# Shaping a minibinder for a Verrucomicrobiota carrier domain

The target is a carrier domain-containing protein from Verrucomicrobiota, possibly just one domain of it.

Target sequence: MTTPTKGKTETVRRLILATLPEATGDNPPIFGAGAPLDSLGLVNFLADLEYRLTEELGREIVLASDRAMSQGRSPFRDVASLTDYIVELLAE

Its site combines a helical stretch from Ser39 to Tyr51 with loops that include Phe31, Asp38 and much of the segment from Glu60 to Arg77. The 88-residue binder meets it with helices 1 and 3.

Starting binder: SNEERFREMFLELMEILLEAIEKIAELIEEKGIDDEEIKKMFEKVKEFYEMFKELFESGDESYASMFAALLRAMLRLMRKLRRKIESQ

Predicted starting complex, target first:
Amino acid sequence: MTTPTKGKTETVRRLILATLPEATGDNPPIFGAGAPLDSLGLVNFLADLEYRLTEELGREIVLASDRAMSQGRSPFRDVASLTDYIVELLAE
Amino acid sequence: SNEERFREMFLELMEILLEAIEKIAELIEEKGIDDEEIKKMFEKVKEFYEMFKELFESGDESYASMFAALLRAMLRLMRKLRRKIESQ
């Protein structure tokens, strides 16, 4: 089954928002100043998201990849950044 | 500079993960978790955190790889811990 990149972005964004229902707006923050999650909440959110991604996409997804982590920006601060990071992981 | 921004990101992440480790310890105590596998997983997370901290502070370039290993261990622990709490 092939999924176009545009469809992957929409699917990933939807799953992120489903896992973080408190998030509202065009680019909701995930953690940090004004964001809904504290440190434990972020870890729990990422664990849930990893499970949902694996179930939805039918392949094991590992969010803790050193390749993307070495790029000098935090993928966990907001929904847009996290979506882009996961789409890049899927394109591997 | 990009190098300064990169280090600031990992300093923030290090603080966040340490806080999460402390809260996980509190959660295990509060819920009375006495599962040996969970306790071993938590010890591994703490060990990985210390290894990450040492590499980061010494400027060893492998700190990013160690951070990824730490985060992966934490996510696995969290999933196991949540299942255990839900079964009680």

All structures and binding outcomes here are computational estimates, and none has been measured. Substitutions are always in the binder, and each mutant is compared with the working design, the best so far.

## 1. A20I/R72I/R82M

Q: Does binding get better or worse with A20I/R72I/R82M?

A: Much worse, the prediction says. Ala20 in helix 1 sits against target Ser39. In helix 3, Arg72 touches target Val62, while Arg82 hydrogen-bonds to target Asn44 and forms a salt bridge with Asp48. Methionine cannot replace that charge pair, but the mutant has no reliable docked structure, so the cause is uncertain.

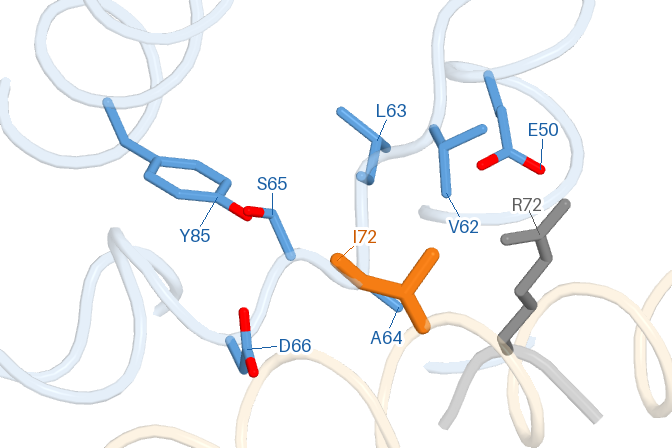
R72I overlaid on the earlier design's pose near target Val62 and Ala64, with the old side chain gray, the new one orange and target residues blue. In every panel, a dashed line is a polar contact in that particular model; only those that persist from model to model count as bonds in the text.

## 2. M9S/L75I/M78L

Q: What is the verdict on M9S/L75I/M78L?

A: Strongly detrimental, as modelled. In helix 1, Met9 lies along target Gly72, Arg73 and Ser74, whereas serine only grazes that loop. In helix 3, Leu75 covers target Val43, Leu46 and Ala47, but isoleucine keeps only Ala47. Leu78 trades target Asn44 for Leu40. Thinner hydrophobic packing may be responsible.

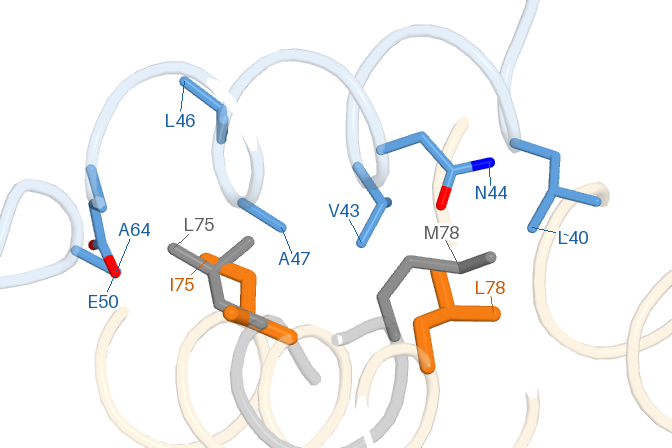
L75I and M78L with target Leu40, Val43, Asn44, Leu46 and Ala47.

## 3. E19R/M74K/R82A

Q: Is E19R/M74K/R82A worth synthesizing for tighter binding?

A: No, it is predicted to bind far worse. Glu19 in helix 1 touches target Ser39, and Met74 in helix 3 rests on target Val43. No dependable pose emerges. Placing a charge beside that valine and removing Arg82's salt bridge are both plausible costs.

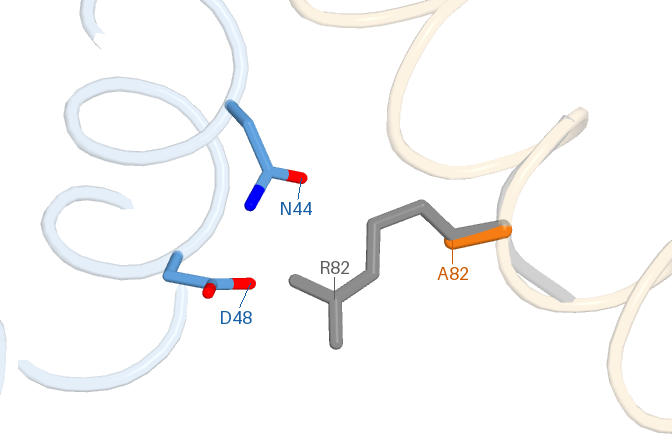
R82A overlaid on the earlier design's pose, with target Asn44 and Asp48.

## 4. A20K/A68V/L75W

Q: Is A20K/A68V/L75W an upgrade over the working design?

A: No, it is a large predicted downgrade. All three side chains grow where the originals already meet the target: Ala20 at its Ser39, helix 3's Ala68 at its Ser65 and Asp66, and Leu75 at its hydrophobic helix face. Crowding is possible, though the pose is too uncertain to show it.

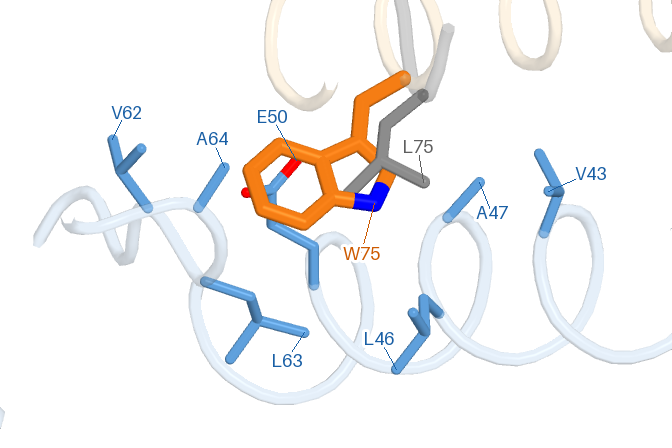
L75W overlaid on the earlier design's pose, with target Val43, Leu46 and Ala47.

## 5. F6I/L13Y/E86A

Q: Is F6I/L13Y/E86A likely to strengthen binding?

A: Yes, by prediction, and this becomes the working design. In helix 1, Leu13 has no steady partner, but tyrosine reaches target Phe76 and hydrogen-bonds to Ser74. Ile6 covers less of the target's Ser70–Gly72 loop than phenylalanine, and position 86 in helix 3 stays unengaged. Tyr13's ring and hydroxyl offer the likeliest explanation, although its effect is not isolated.

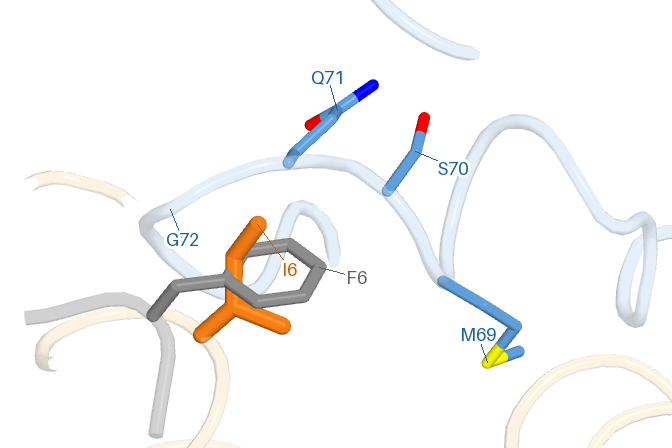
F6I beside target Met69, Ser70, Gln71 and Gly72.

## 6. F10W/L75V

Q: Does binding to the target get worse or better with F10W/L75V?

A: Far worse, as computed. Phe10 in helix 1 leans on target Met69, which tryptophan scarcely reaches. The shorter Val75 keeps target Leu46 and Ala47 but loses Val43. Either loosened hydrophobic contact could contribute.

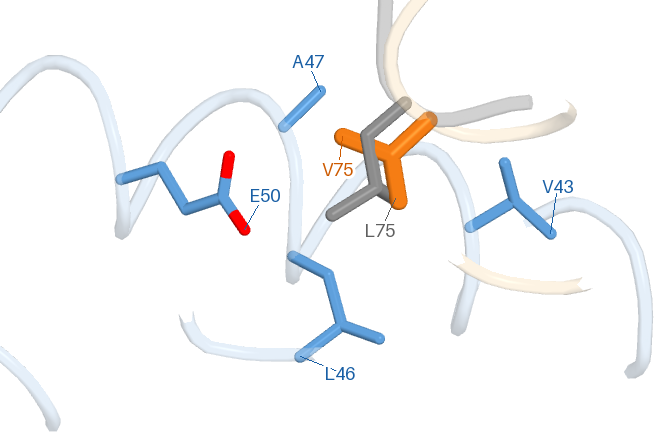
L75V with target Val43, Leu46, Ala47 and Glu50.

## 7. A68P/R72Y

Q: What is the verdict on A68P/R72Y?

A: Neutral, by prediction, so the working design stays. Pro68 fits against target Asp66 and Met69, which alanine only brushes. Tyr72 retains target Val62 but gives up arginine's hydrogen bond to the Ala64 backbone. Gain and loss may cancel.

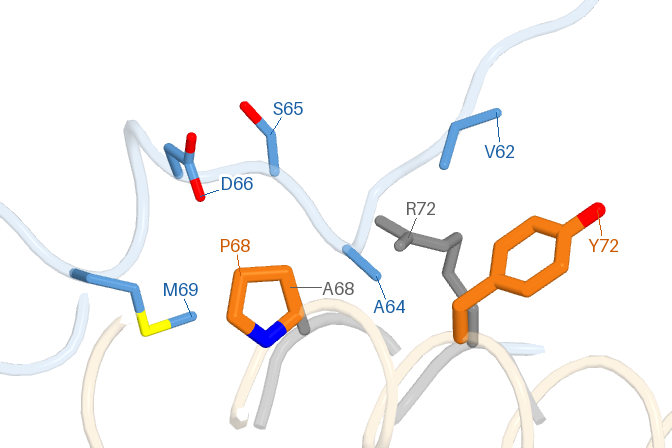
A68P and R72Y with target Val62, Ala64, Asp66 and Met69.

## 8. R5E/L75M

Q: Is R5E/L75M worth making for tighter binding?

A: Probably not, since predicted binding is about unchanged. In helix 1, Glu5 mostly loses arginine's contact with target Gly72. Met75 holds target Leu46 and Ala47 and exchanges Val43 for Glu50, while binder Arg79 loses its salt bridge to that glutamate. A flexible hydrophobic chain seems an acceptable stand-in for leucine.

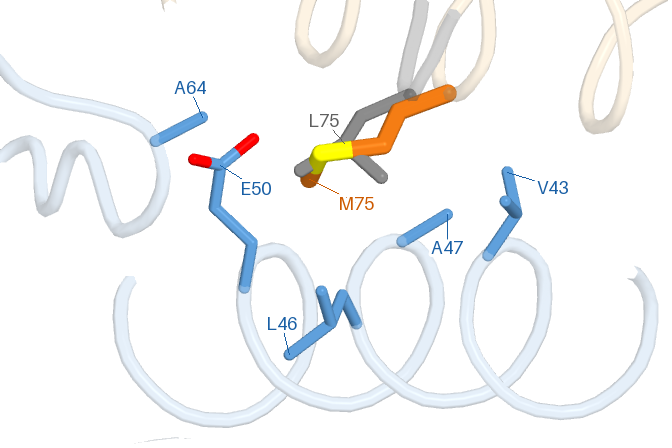
L75M with target Val43, Leu46, Ala47 and Glu50.

## 9. F10Y/E19R

Q: Is F10Y/E19R an upgrade?

A: Yes, a predicted upgrade, and both substitutions are carried forward. Tyr10 preserves the ring contact with target Met69, while Arg19 largely withdraws from target Ser39. Nearby, binder Tyr13 gains target Met69 and Ile16 gains a backbone hydrogen bond with target Ser39, so helix 1 may seat better. Arg19's presence also suggests that it does not alone explain mutant 3.

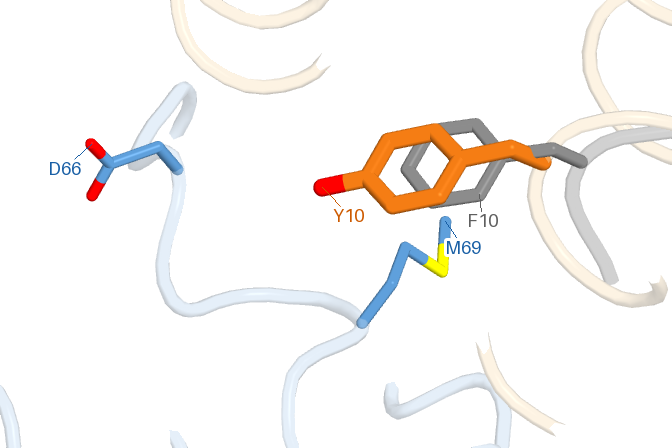
F10Y beside target Asp66 and Met69.

## 10. I6M/I24T/L75N

Q: Is I6M/I24T/L75N likely to strengthen binding?

A: No, it is expected to weaken it greatly. Met6 adds target Met69, but Thr24 in helix 1 nearly loses isoleucine's hold on target Leu40. Asn75 hydrogen-bonds to target Glu50 while abandoning Val43 and Leu46, and binder Tyr13 loses target Ser74. The new polar contacts apparently cannot repay these losses.

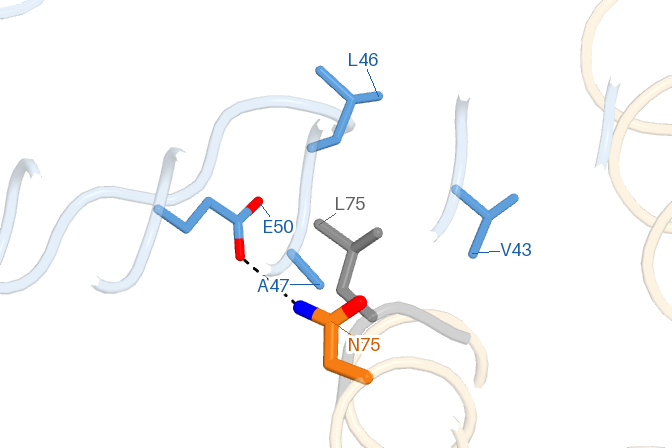
L75N with target Val43, Leu46, Ala47 and Glu50.

## 11. L17F/M74V/R76K

Q: Is binding stronger or weaker with L17F/M74V/R76K?

A: Weaker, in the model. Position 17 in helix 1 still only skims target Val43, Val74 touches it as methionine does, and position 76 in helix 3 stays unengaged. These contacts explain little. Elsewhere, binder Ile24 loses target Leu40 and Arg79 loses target Tyr51, perhaps through a small shift.

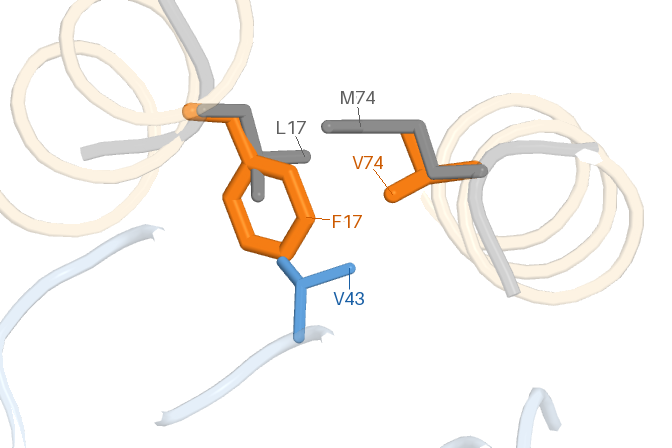
M74V and L17F around target Val43.

## 12. Y10F/F67L

Q: What is the verdict on Y10F/F67L?

A: Predicted neutral, and neither is kept. Phe10 and helix 3's Leu67 both maintain contact with target Met69. That methionine seems to accept more than one hydrophobic arrangement, and Tyr10's hydroxyl looks dispensable in this pairing.

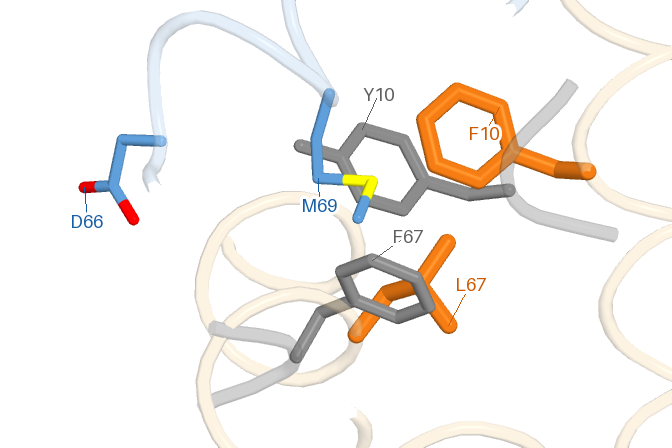
Y10F and F67L with target Asp66 and Met69.

## 13. K40A

Q: Is K40A worth synthesizing for tighter binding?

A: Probably not, as computed binding stays about level. Binder position 40 lies in helix 2, where neither lysine nor alanine makes steady target contact. The working design keeps lysine.

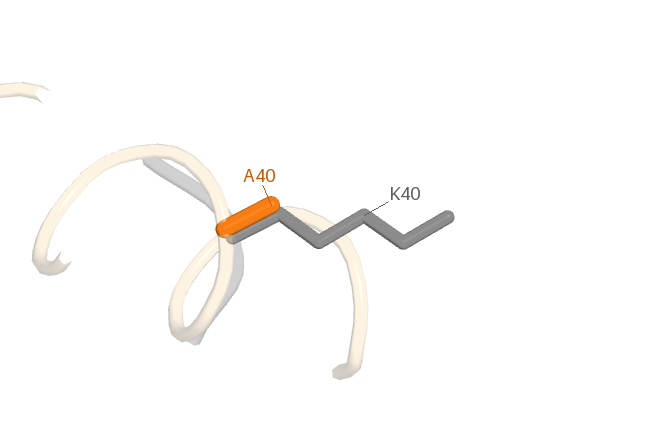
K40A, with no target residue close enough to be drawn.

## 14. M9A

Q: Is M9A an upgrade over the working design?

A: Yes, it is a predicted upgrade and is adopted. Alanine keeps target Met69 and Arg73 while releasing Gly72 and Ser74. Binder Asn2 now hydrogen-bonds to the target's Ser70 backbone, Arg5 meets its Gly72, and Ile6 meets its Met69. Removing bulk probably lets the start of helix 1 settle against the loop. Mutant 2 also shrinks this position, but its other substitutions obscure the effect.

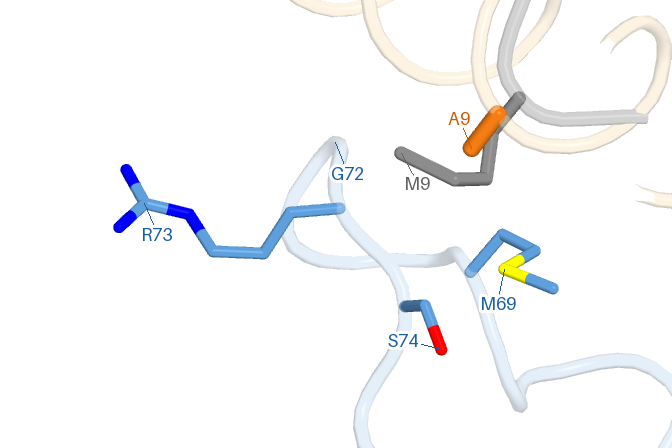
M9A with target Met69, Gly72, Arg73 and Ser74.

## 15. L71F/M78L

Q: Is L71F/M78L likely to strengthen binding?

A: No, the prediction is much weaker binding. In helix 3, Phe71 keeps target Ala64 but swaps leucine's Phe76 contact for Leu46. Leu78 gains target Leu40 and loses Ala47. The new contacts of binder Asn2, Arg5 and Ile6 disappear too, suggesting that reshaping helix 3 disturbs helix 1's fit.

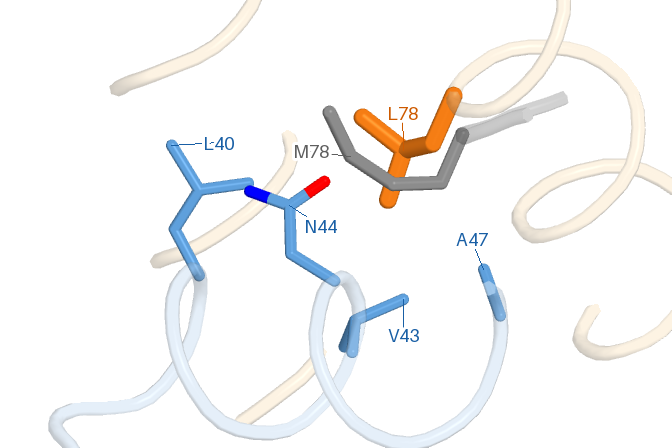
M78L with target Leu40, Val43, Asn44 and Ala47.

## 16. A9W

Q: Does binding get worse or better with the A9W mutant?

A: Far worse, by prediction. Tryptophan adds target Ser74 to alanine's partners, Met69 and Arg73. However, binder Asn2 and Tyr10 lose their hydrogen bonds to the target backbone at Ser70 and Asp66, and Ile6 leaves target Met69. The large ring probably props the helix away from the loop.

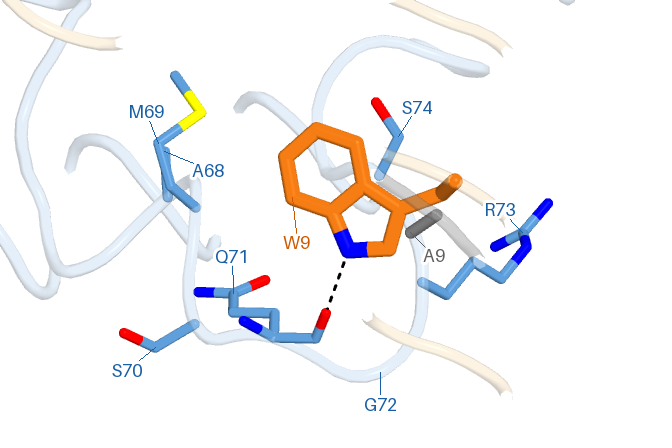
A9W beside the target loop from Ala68 to Ser74.

## 17. M78R

Q: What is the verdict on M78R?

A: Detrimental, as computed. Arginine retains target Val43 and Asn44, even hydrogen-bonding to the latter, but loses methionine's contact with Ala47. Binder Arg79 also leaves target Tyr51. This partly nonpolar spot seems to prefer a flexible, uncharged chain.

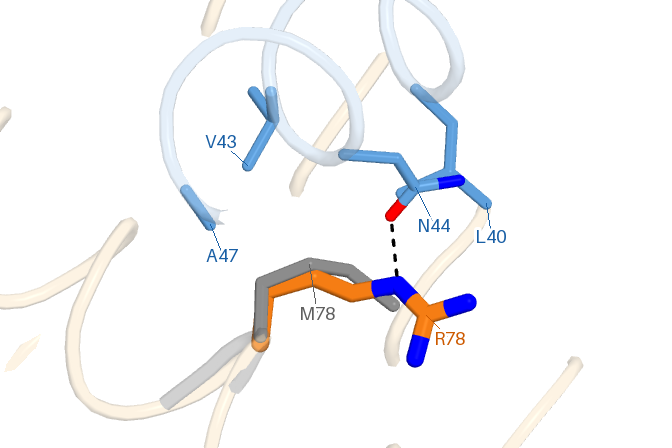
M78R with target Leu40, Val43, Asn44 and Ala47.

## 18. I16H/R72K/R76K

Q: Is I16H/R72K/R76K worth making for tighter binding?

A: Probably not, because predicted binding hardly moves, and the working design stands. His16 in helix 1 keeps isoleucine's contact with target Phe31 and the backbone hydrogen bond with Ser39. Lys72 loses arginine's salt bridge to target Glu60, and Lys76 remains unengaged. A new bridge from binder Arg79 to target Glu50 may compensate.

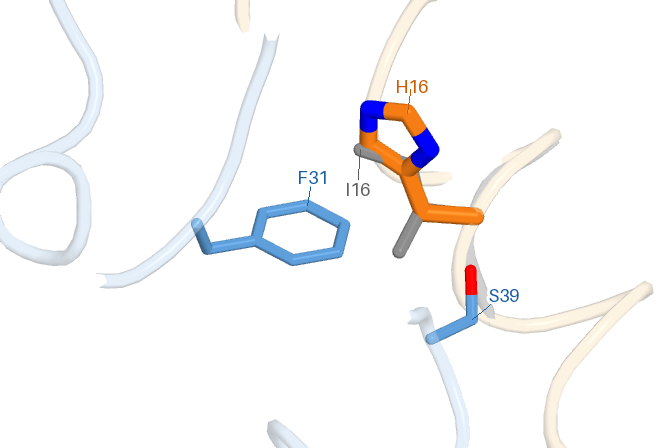
I16H with target Phe31 and Ser39.

## The final design

The best design is mutant 14, carrying F6I/M9A/F10Y/L13Y/E19R/E86A. It is predicted to bind far better than the start, with a confidently modelled interface.

Final binder: SNEERIREAYLEYMEILLRAIEKIAELIEEKGIDDEEIKKMFEKVKEFYEMFKELFESGDESYASMFAALLRAMLRLMRKLRRKIASQ

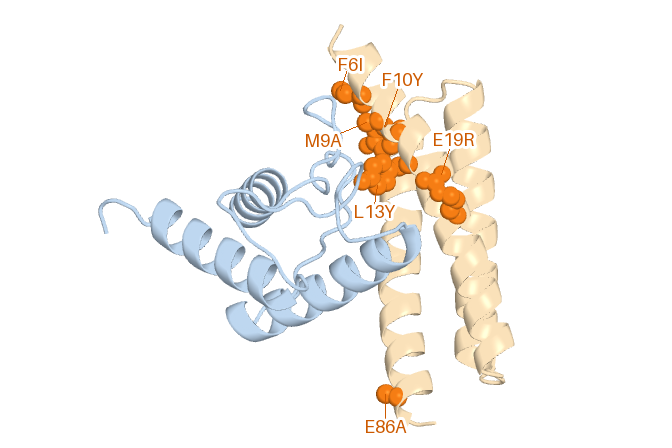
The final complex, with the target pale blue, the binder pale orange and side chains that differ from the start as orange spheres.

## What this target wants

On helix 1, the predictions favor a small residue at position 9, the clearest single-substitution lesson: alanine beats both methionine and tryptophan. They also favor designs with Tyr13, which touches target Leu42, Met69 and Phe76 and hydrogen-bonds to Ser74. Tyrosine or phenylalanine at position 10 covers target Met69. Further along, Ile16, Ala20 and Ile24 fit against target Phe31, Ser39 and Leu40.

On helix 3, the predictions favor hydrophobic Leu71, Met74, Leu75 and Met78 over the target's Val43, Leu46, Ala47, Ala64 and Phe76. Methionine appears tolerable at position 75. Around this core, binder Glu12, Lys23, Arg72 and Arg82 pair with target Arg77, Asp38, Glu60 and Asp48, respectively, though Arg72 seems replaceable.

The predictions argue against tryptophan at binder position 9 and arginine at 78. Because the evidence comes from combined substitutions, they argue more tentatively against enlarging Ala20, removing Arg82, and placing lysine or valine at 74, leucine at 78, or isoleucine, valine, tryptophan or asparagine at 75.